# Reshaping a minibinder against a transglycosylase SLT domain

The target is a transglycosylase SLT domain-containing protein from unclassified Candidatus Riflebacteria, possibly just one domain of it.

Target sequence: MYGEKVSEEAFLKSIIYIESNGVHQKSNGKTITSSCGALGFMQLMPNTARGLGVNPHDPKQNIAGGAKFLGSIFNKGKVAGKPSLDKLIMAGCAYNCGPYSKRLDQSWSSFVNDSKAPKETRRYGLKLKMCLGIKLTTQEEIVAKQLLVPKNKNIDQYAREIYSYAKGIGQ

Starting binder, 63 residues: MEPRFDPRGRLLRAGDDYAWLDPDSPEAKRLRRENAPILLRFLRENRDRPGFRAIRRFLRGDL

Backbone model:
């Protein structure tokens, strides 16, 4: 059912957009690196990449490693079973915060409203939903206005921009 | 200056170099174009890799 609305490609492009804006390396060939050491297209931490058996500096291996990590999230834990939008967004949250966090033991609708959950990960789930072109609920819009959307920007315009940016990955 | 966030949603601070993350900057636009050919082609040509298959199976409800 849900796979009819969201393709594998759209989901991966959305994650790549959120993680790196579709950028793996600078013009001089240096892999883009976060302040915490996360690397390339899918922002793999070096220890995570080692466990996945990939060289995170190689752009193809970076994507393959990130997809492998997402695959393990879908096969285990709270997101296993029949697909739903809730589980899809929670898989993105698990990618962002690590798949073993106890706060992932709740639905997306509960997680987004959980003030004790990391703000970074709550923003990630909201942004992922926008990337996929799926309208936020009224409650999700309240949270997005607080955590994600610039104060002087219309939330519908912001969501359209995010959708456009994510869809443009690879183009 | 409005608050800016890194790819993982973390608040950027003074001294952080994430200019490539601003989708509207000329630098980010250029880097996206330079990096794009590998990305889309790889995603489509490698659909049989285990991680790609697991995502696809989940989306189809084949688990």
């Amino acid at each position: 059912m849900y796979g009819e609305k969201v393709s594998e490609e759209a989901f991966l492009k959305s994650i790549i957009y959120i993680e790196s804006n579709g950028v793996h390396q600078k013009s001089n060939g240096k892999t883009i690196t976060s302040s915490c050491g996360a690397l390339g297209f899918m922002q793999l931490m070096p220890n995570t990449a080692r466990g996945l058996g990939v060289n995170p500096h190689d752009p193809k291996q970076n994507i393959a490693g990130g997809a492998k990590f997402l695959g393990s999230i879908f096969n285990k834990g709270k997101v296993a079973g029949k697909p739903s939008l809730d589980k899809l967004i929670m898989a993105g949250c698990a990618y962002n915060c690590g798949p073993y966090s106890k706060r992932l033991d709740q639905s997306w609708s509960s997680f987004v409203n959980d003030s004790k959950a990391p703000k970074e990960t709550r923003r990630y789930g909201l942004k992922l939903k926008m990337c996929l072109g799926i309208k936020l609920t009224t409650q999700e819009e309240i949270v997005a206005k607080q955590l994600l959307v610039p104060k002087n920007k219309n939330i519908d315009q912001y969501a359209r921009e995010i959708y456009s940016y994510a869809k443009g990955i690879g183009q | 200056m409005e608050p800016r966030f890194d790819p993982r949603g973390r608040l950027l601070r003074a001294g952080d170099d994430y200019a490539w993350l601003d989708p509207d900057s000329p630098e980010a636009k250029r880097l996206r174009r330079e990096n794009a050919p590998i990305l889309l082609r790889f995603l489509r040509e490698n659909r049989d890799r285990p991680g790609f298959r697991a995502i696809r199976r989940f989306l189809r409800g084949d688990l």

The binder's long opening loop lies along target residues including Glu19, Ser20, Ile32 and Ser34. Its first helix runs past target Val23, Ile16 and Phe41 toward Lys60, and its second covers target Glu8, Leu12, Phe74 and Leu88.

Nothing here is measured in a laboratory: both the structures and the effects of the swaps are computed. Each candidate is compared with the baseline, the best design up to that point. Swaps are always in the binder.

## Arginine 32 to tyrosine, leucine 59 to arginine

Introducing Tyr32 and Arg59 is likely a major setback. In the first helix, Arg32 hydrogen-bonds to target Asn21 and the Tyr165 backbone. In the second, Leu59 nestles against target Val6, Ser7, Glu8 and Leu88. The candidate cannot be placed reliably, so its contacts are unknown. A charge in that partly hydrophobic niche could be costly, but either swap may be responsible. The baseline stands.

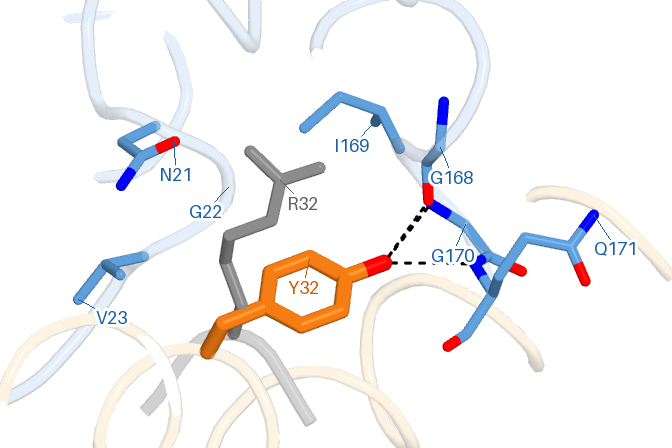
Arginine 32 to tyrosine near target Asn21, Val23 and Ile169, with the old side chain gray, the new one orange and target residues blue. Here and below, any dashes link polar atoms that lie close in one sampled model; a bond that most other predictions lack is treated as absent in the text.

## Phenylalanine 5 to glutamine, glycine 61 to leucine

The Gln5/Leu61 variant is predicted to bind less strongly. In the opening loop, Phe5 rests on target Arg123, whereas Gln5 finds no lasting partner. Near the C-terminus, Leu61 settles on target Pro83, which glycine only grazes. The binder shifts, losing hydrogen bonds from its Gly9, Tyr18 and Leu59. The added hydrophobic contact apparently cannot compensate, and neither swap is kept.

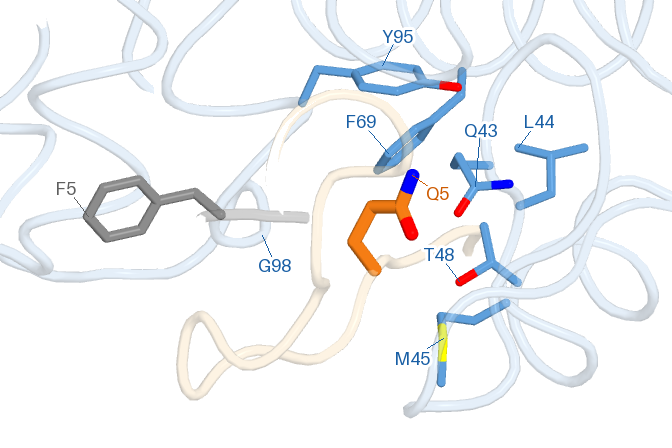
Phenylalanine 5 to glutamine near target Met45, Phe69 and Tyr95, with the old binder superimposed on the new pose.

## Tryptophan 20 to lysine, phenylalanine 52 to valine

Compared with the baseline, the binder carrying Lys20 and Val52 shows a predicted gain in affinity. The loop gives up Trp20's contacts with target Ser20, Asn21 and Ile32. In the second helix, Val52 keeps target Glu8 but lets go of Leu12 and Ala67. The binder moves, bringing its Tyr18 onto target Ile32, its Ile38 onto Phe41 and its Leu39 onto Gly170. Shedding bulk may allow a better overall fit. Both swaps enter the baseline.

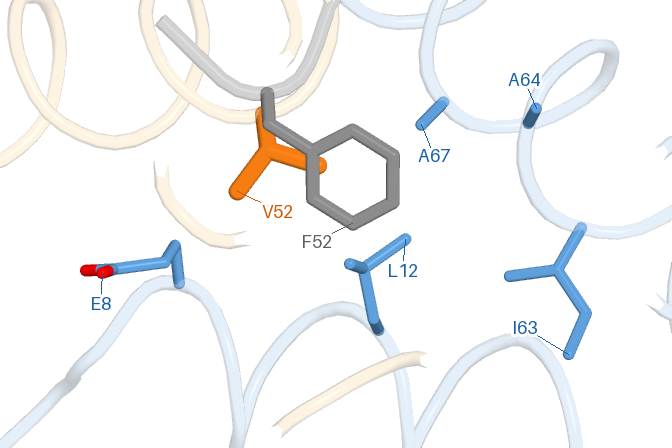
Phenylalanine 52 to valine beside target Glu8, Leu12 and Ala67.

## Leucine 39 to alanine, leucine 59 to alanine

Applied to this binder, the two alanine swaps are predicted to be highly detrimental. Leu39, in the first helix, fits among target Ile16, Phe41, Ile169 and Gly170, while Leu59 holds the second helix against target Val6 and Leu88. No dependable binding arrangement emerges. Alanine presumably leaves one or both hydrophobic sites underfilled, and the leucines stay.

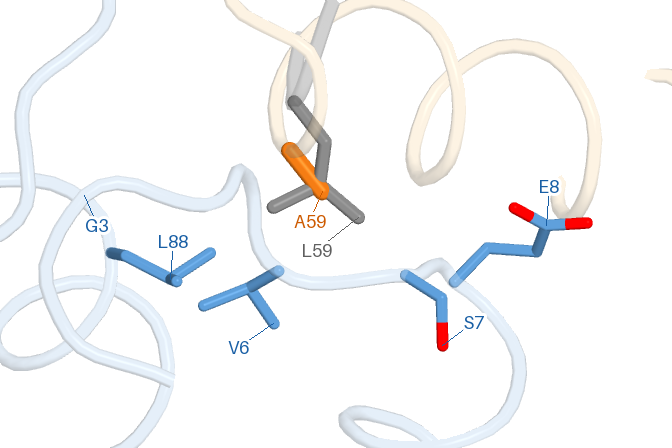
Leucine 59 to alanine beside target Val6, Ser7, Glu8 and Leu88.

## Arginine 10 to glutamine, leucine 21 to glutamine, aspartate 24 to methionine

With these three loop swaps, predicted binding is flat against the baseline. Arg10 and Leu21 only brush target Asn96 and Asn21, respectively, and the glutamines make no persistent contact. Met24 still lies against target Tyr165 but lacks aspartate's hydrogen bond, suggesting that this bond is dispensable. The baseline is unchanged.

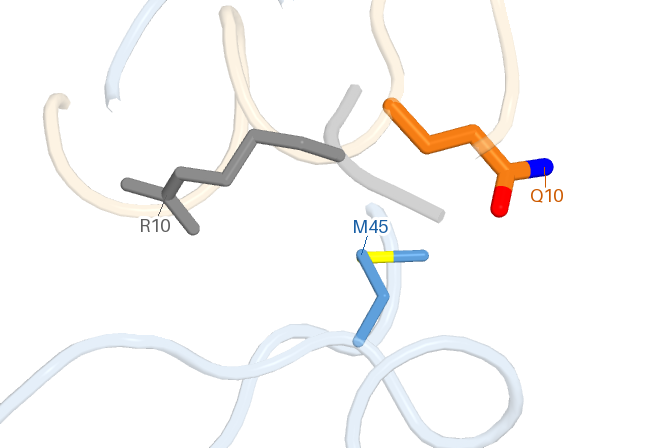
Arginine 10 to glutamine near target Met45, with the old binder overlaid on the new pose.

## Alanine 36 to tyrosine, arginine 56 to asparagine

Bringing in Tyr36 and Asn56 is likely a severe setback. Ala36, in the first helix, sits against target Gly170, and Arg56, in the second, forms a salt bridge with target Glu8. The candidate has no trustworthy pose. Tyrosine may be too large for so close an approach, and neutral asparagine cannot form the salt bridge, but the effects cannot be separated. Both swaps are dropped.

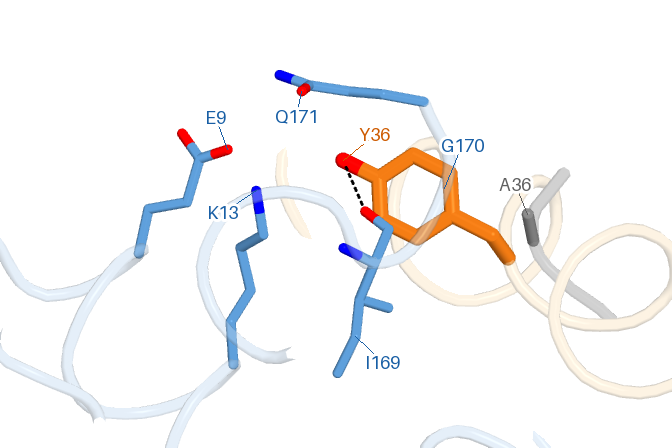
Alanine 36 to tyrosine near target Ile169, Gly170 and Gln171.

## Tyrosine 18 to asparagine, asparagine 46 to tyrosine

The Asn18/Tyr46 variant is expected to bind more weakly. Loop position 18 trades target Ile32 for Ser20. In the first helix, Tyr46 leans on target Lys60, which Asn46 scarcely reaches. The binder shifts, losing its Arg47 salt bridge to target Glu8 and its Arg49 contact with target Ala64. The new ring may displace this end of the helix, although the loop swap could also contribute. The baseline holds.

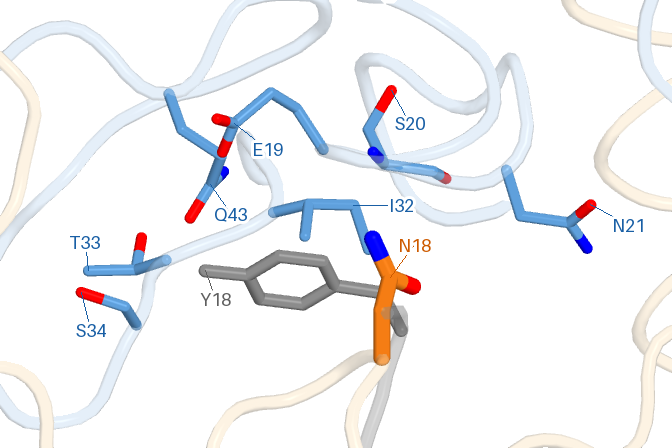
Tyrosine 18 to asparagine near target Ser20, Ile32 and Ser34.

## Alanine 19 to valine, leucine 40 to glutamate

Relative to the baseline, the binder with Val19 and Glu40 shows a gain in modelled affinity. In the loop, Val19 loses alanine's faint contact with target Ile18 and Glu19. In the first helix, Glu40 skims target Gly170 just as leucine does. The pose changes, and binder Arg47 loses its salt bridge to target Glu8. These contacts do not explain the gain. Both swaps are carried forward.

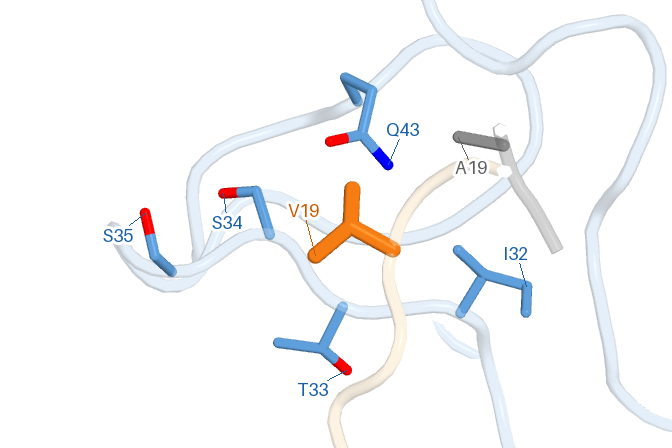
Alanine 19 to valine near target Ile32, Thr33 and Ser34, with the old binder superimposed on the new pose.

## Asparagine 35 to aspartate, leucine 63 to phenylalanine

The swaps to Asp35 and Phe63 are predicted to be detrimental to binding. Like asparagine, Asp35 in the first helix hydrogen-bonds to the backbone of target His24 and Gln25 and touches Phe41, but it loses Val23. Terminal Phe63 meets target Pro83, whereas leucine grazes Phe74 and Asn75. A charge may be harder to accommodate beside target Phe41 than a neutral amide, though neither swap is tested alone. Neither is kept.

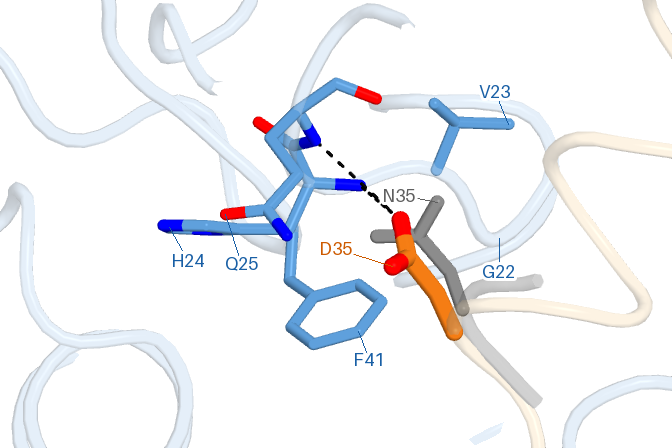
Asparagine 35 to aspartate beside target Val23, His24, Gln25 and Phe41.

## Glutamate 34 to aspartate, leucine 39 to arginine

With Asp34 and Arg39 in the first helix, predicted binding is sharply down. The shorter Asp34 loses the hydrogen bond to target Ser27. Arg39 still touches target Phe41 and Ile169 and bonds to the Gly22 backbone, but abandons Ile16 and Gly170. The binder shifts, and its Ala36 also leaves target Gly170. Both candidates that replace Leu39 fare badly, which suggests that this site needs a sizeable nonpolar side chain. The baseline remains.

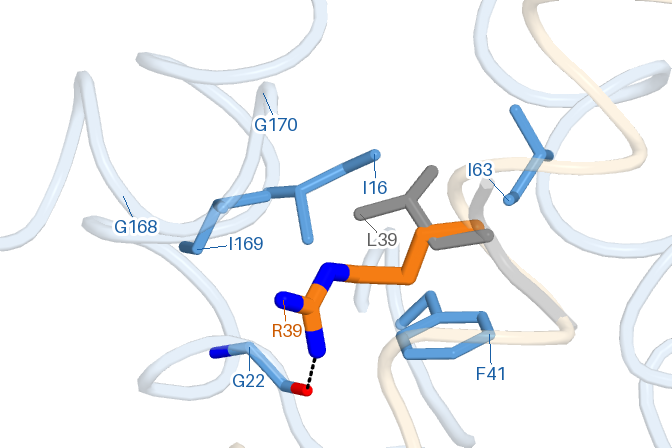
Leucine 39 to arginine among target Ile16, Gly22, Phe41 and Ile169.

## Phenylalanine 42 to alanine, arginine 49 to glutamate, alanine 54 to arginine

The combination of Ala42, Glu49 and Arg54 is likely an improvement. In the first helix, Phe42 spans target Lys60, Ile63 and Ala64, whereas Ala42 rests on Pro59. Between the helices, Glu49 keeps target Ala64 and adds a salt bridge to Lys60. In the second helix, Arg54 keeps target Gly71 and hydrogen-bonds to Asn75. The binder repositions, placing its Phe5 on target Phe69 and Tyr95. Less bulk and a complementary charge near target Lys60 may both help. All three swaps join the baseline.

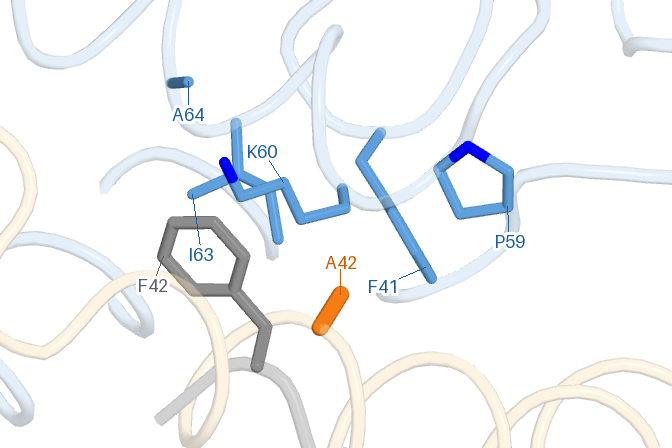
Phenylalanine 42 to alanine beside target Pro59, Lys60, Ile63 and Ala64.

## Tyrosine 18 to aspartate, valine 52 to phenylalanine

The Asp18/Phe52 variant is predicted to bind about as strongly as the baseline. Asp18 loses tyrosine's contact with target Ile32. The restored Phe52 covers target Leu12, Ile63 and Ala67, where valine touches Glu8 and Leu12. Unless the effects cancel, position 52 accepts either size of hydrophobic side chain in this setting. The swaps are not adopted.

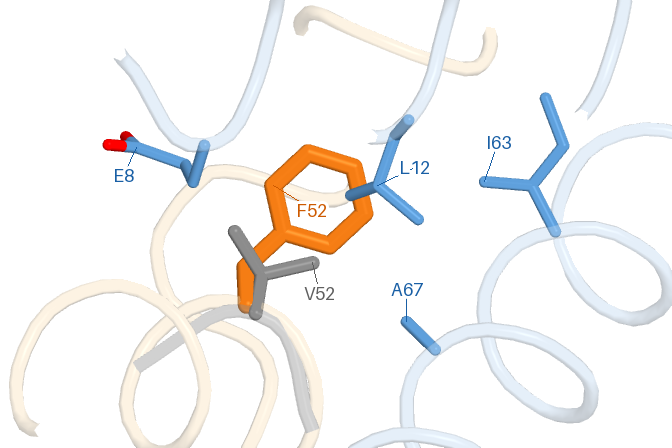
Valine 52 to phenylalanine among target Glu8, Leu12, Ile63 and Ala67.

## Aspartate 6 to asparagine, alanine 42 to serine

Against the baseline, the binder carrying Asn6 and Ser42 shows essentially no change in predicted affinity. Loop residue 6 leaves target Met45 and only brushes other residues. Ser42 exchanges alanine's packing on target Pro59 for light contact with it, Phe41, Lys60 and Ile63. Serine is nearly as small as alanine, which may explain the tolerance. The baseline stays.

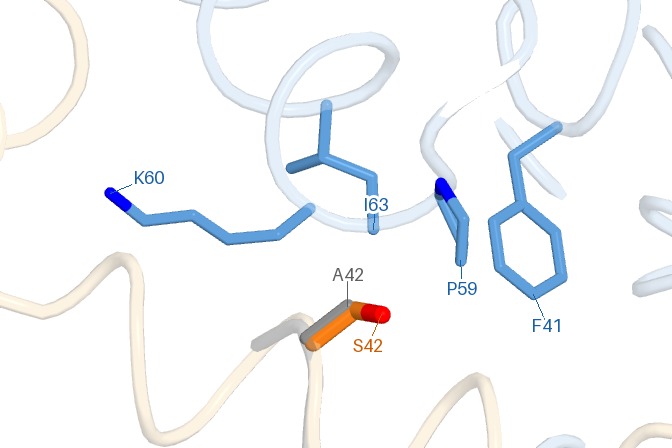
Alanine 42 to serine near target Phe41, Pro59, Lys60 and Ile63.

## Glutamate 2 to leucine, glutamate 49 to alanine

Applied here, the swaps to Leu2 and Ala49 are predicted to be neutral. Position 2, near the N-terminus, has no steady partner in either form. Ala49 gives up target Ala64 and the salt bridge to Lys60, while binder Arg10 gains a salt bridge to target Glu120. The Glu49 bridge therefore seems replaceable, and is unlikely to explain the earlier gain by itself. Neither swap is retained.

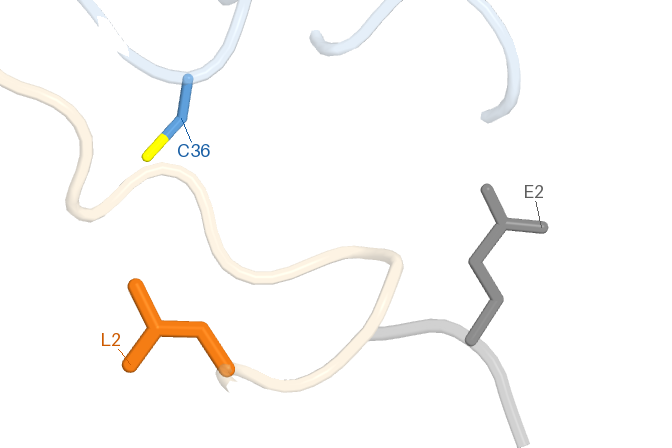
Glutamate 2 to leucine near target Cys36, with the old binder overlaid on the new pose.

## Leucine 12 to tryptophan, phenylalanine 58 to leucine

With Trp12 and Leu58, computed binding is level with the baseline. In the loop, Trp12 packs against target Ser20 and Asn21, whereas leucine skims Thr33 and Ser34. In the second helix, Leu58 keeps target Phe74 but loses Pro83, Lys87 and Leu88, and the pose shifts. Either the loop compensates or the ring's broad contact contributes little. The baseline is kept.

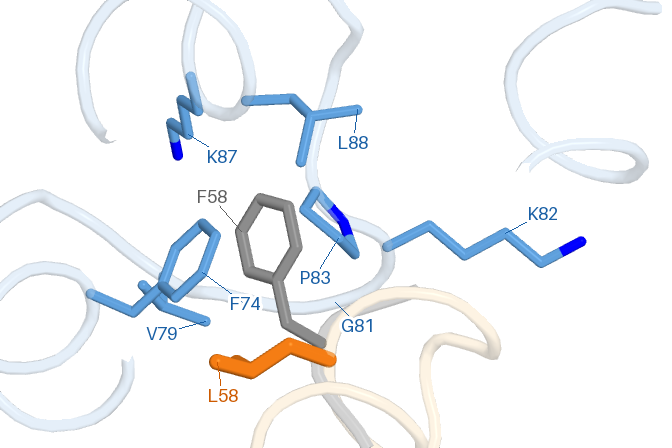
Phenylalanine 58 to leucine beside target Phe74, Pro83, Lys87 and Leu88.

## Proline 23 to leucine, arginine 32 to glutamate

Introducing Leu23 and Glu32 is likely a wash. Loop position 23 moves from target Tyr165 to Asn21, while Glu32 loses arginine's hydrogen bond to target Asn21 and lies against Ile169. Tolerance of this charge reversal hints that the first candidate suffers from losing Leu59, though tyrosine's bulk at position 32 cannot be excluded. The baseline does not change.

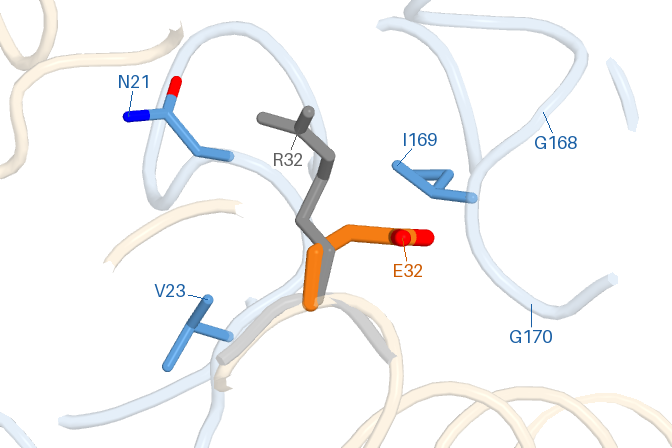
Arginine 32 to glutamate near target Asn21, Val23 and Ile169.

## Aspartate 6 to phenylalanine, leucine 43 to methionine

The Phe6/Met43 variant is expected to bind with much the same strength. Phe6 only grazes target Met45 and Thr48, despite its size. In the first helix, Met43 keeps target Ile63 and exchanges Lys13 for Glu9 and Leu12. Flexible, nonpolar methionine appears to be an adequate substitute for leucine here. Neither swap goes forward.

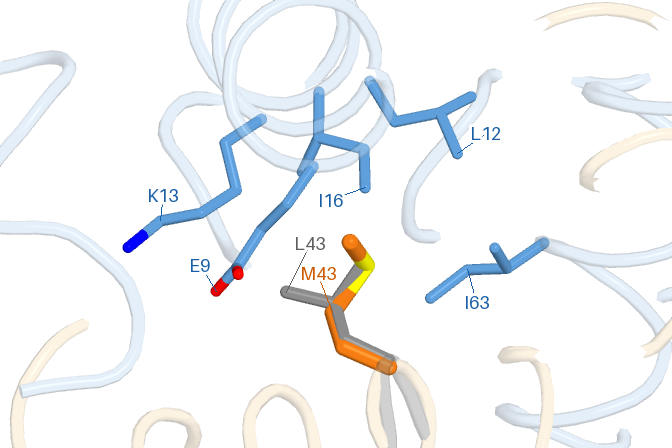
Leucine 43 to methionine among target Glu9, Leu12, Lys13 and Ile63.

## Tyrosine 18 to aspartate, arginine 54 to alanine, phenylalanine 58 to alanine

Compared with the baseline, the binder with Asp18, Ala54 and Ala58 shows no appreciable change in expected affinity. Asp18 again loses target Ile32. Ala54 keeps target Gly71 without the hydrogen bond to Asn75, and Ala58 retains only target Phe74. As the binder shifts, its Leu59 also reaches Phe74, perhaps covering for the missing ring. None of the three original side chains seems essential, and the baseline stands.

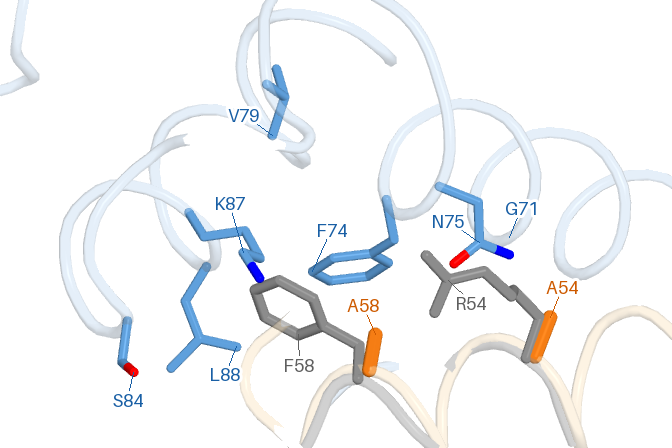
Phenylalanine 58 to alanine and arginine 54 to alanine near target Gly71, Phe74, Asn75 and Leu88.

## The resulting design

The best design is the baseline established by the swaps at positions 42, 49 and 54. It carries Val19, Lys20, Glu40, Ala42, Glu49, Val52 and Arg54. It is predicted to bind far better than the starting binder, and its interface is modelled with confidence.

Final sequence: MEPRFDPRGRLLRAGDDYVKLDPDSPEAKRLRRENAPILERALRENRDEPGVRRIRRFLRGDL

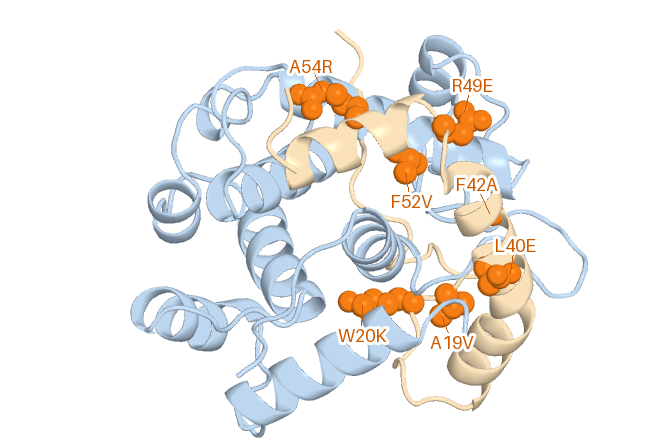
The final complex, with the target pale blue, the binder pale orange and side chains that differ from the start shown as orange spheres.

## What this target wants from a binder

The predictions favor hydrophobic anchors on both helices: Leu39 against target Ile16, Phe41 and Ile169, and Leu59 against target Val6 and Leu88. Every candidate that replaces either with alanine or arginine fares far worse, although always alongside another swap. Binder Ile55, never varied, packs extensively around target Leu12, Leu70 and Phe74.

Around these anchors, the predictions favor keeping small Ala36 against target Gly170, neutral Asn35 at the backbone of target His24 and Gln25, Glu34 reaching target Ser27, and positive Arg56 opposite target Glu8. Near target Pro59 and Lys60, a small residue suits binder position 42, and Asn46 hydrogen-bonds to the target backbone in the final model. Leucine or methionine serves at position 43, and valine or phenylalanine at 52. Binder positions 49, 54 and 58 and much of the opening loop appear more forgiving.

The changes to avoid, on this computed evidence from combined swaps, are shrinking or charging the leucine anchors, placing tyrosine at 36 or 46, putting aspartate at 34 or 35, and removing the charge at 56. Extra contact from a larger side chain does not by itself bring stronger predicted binding.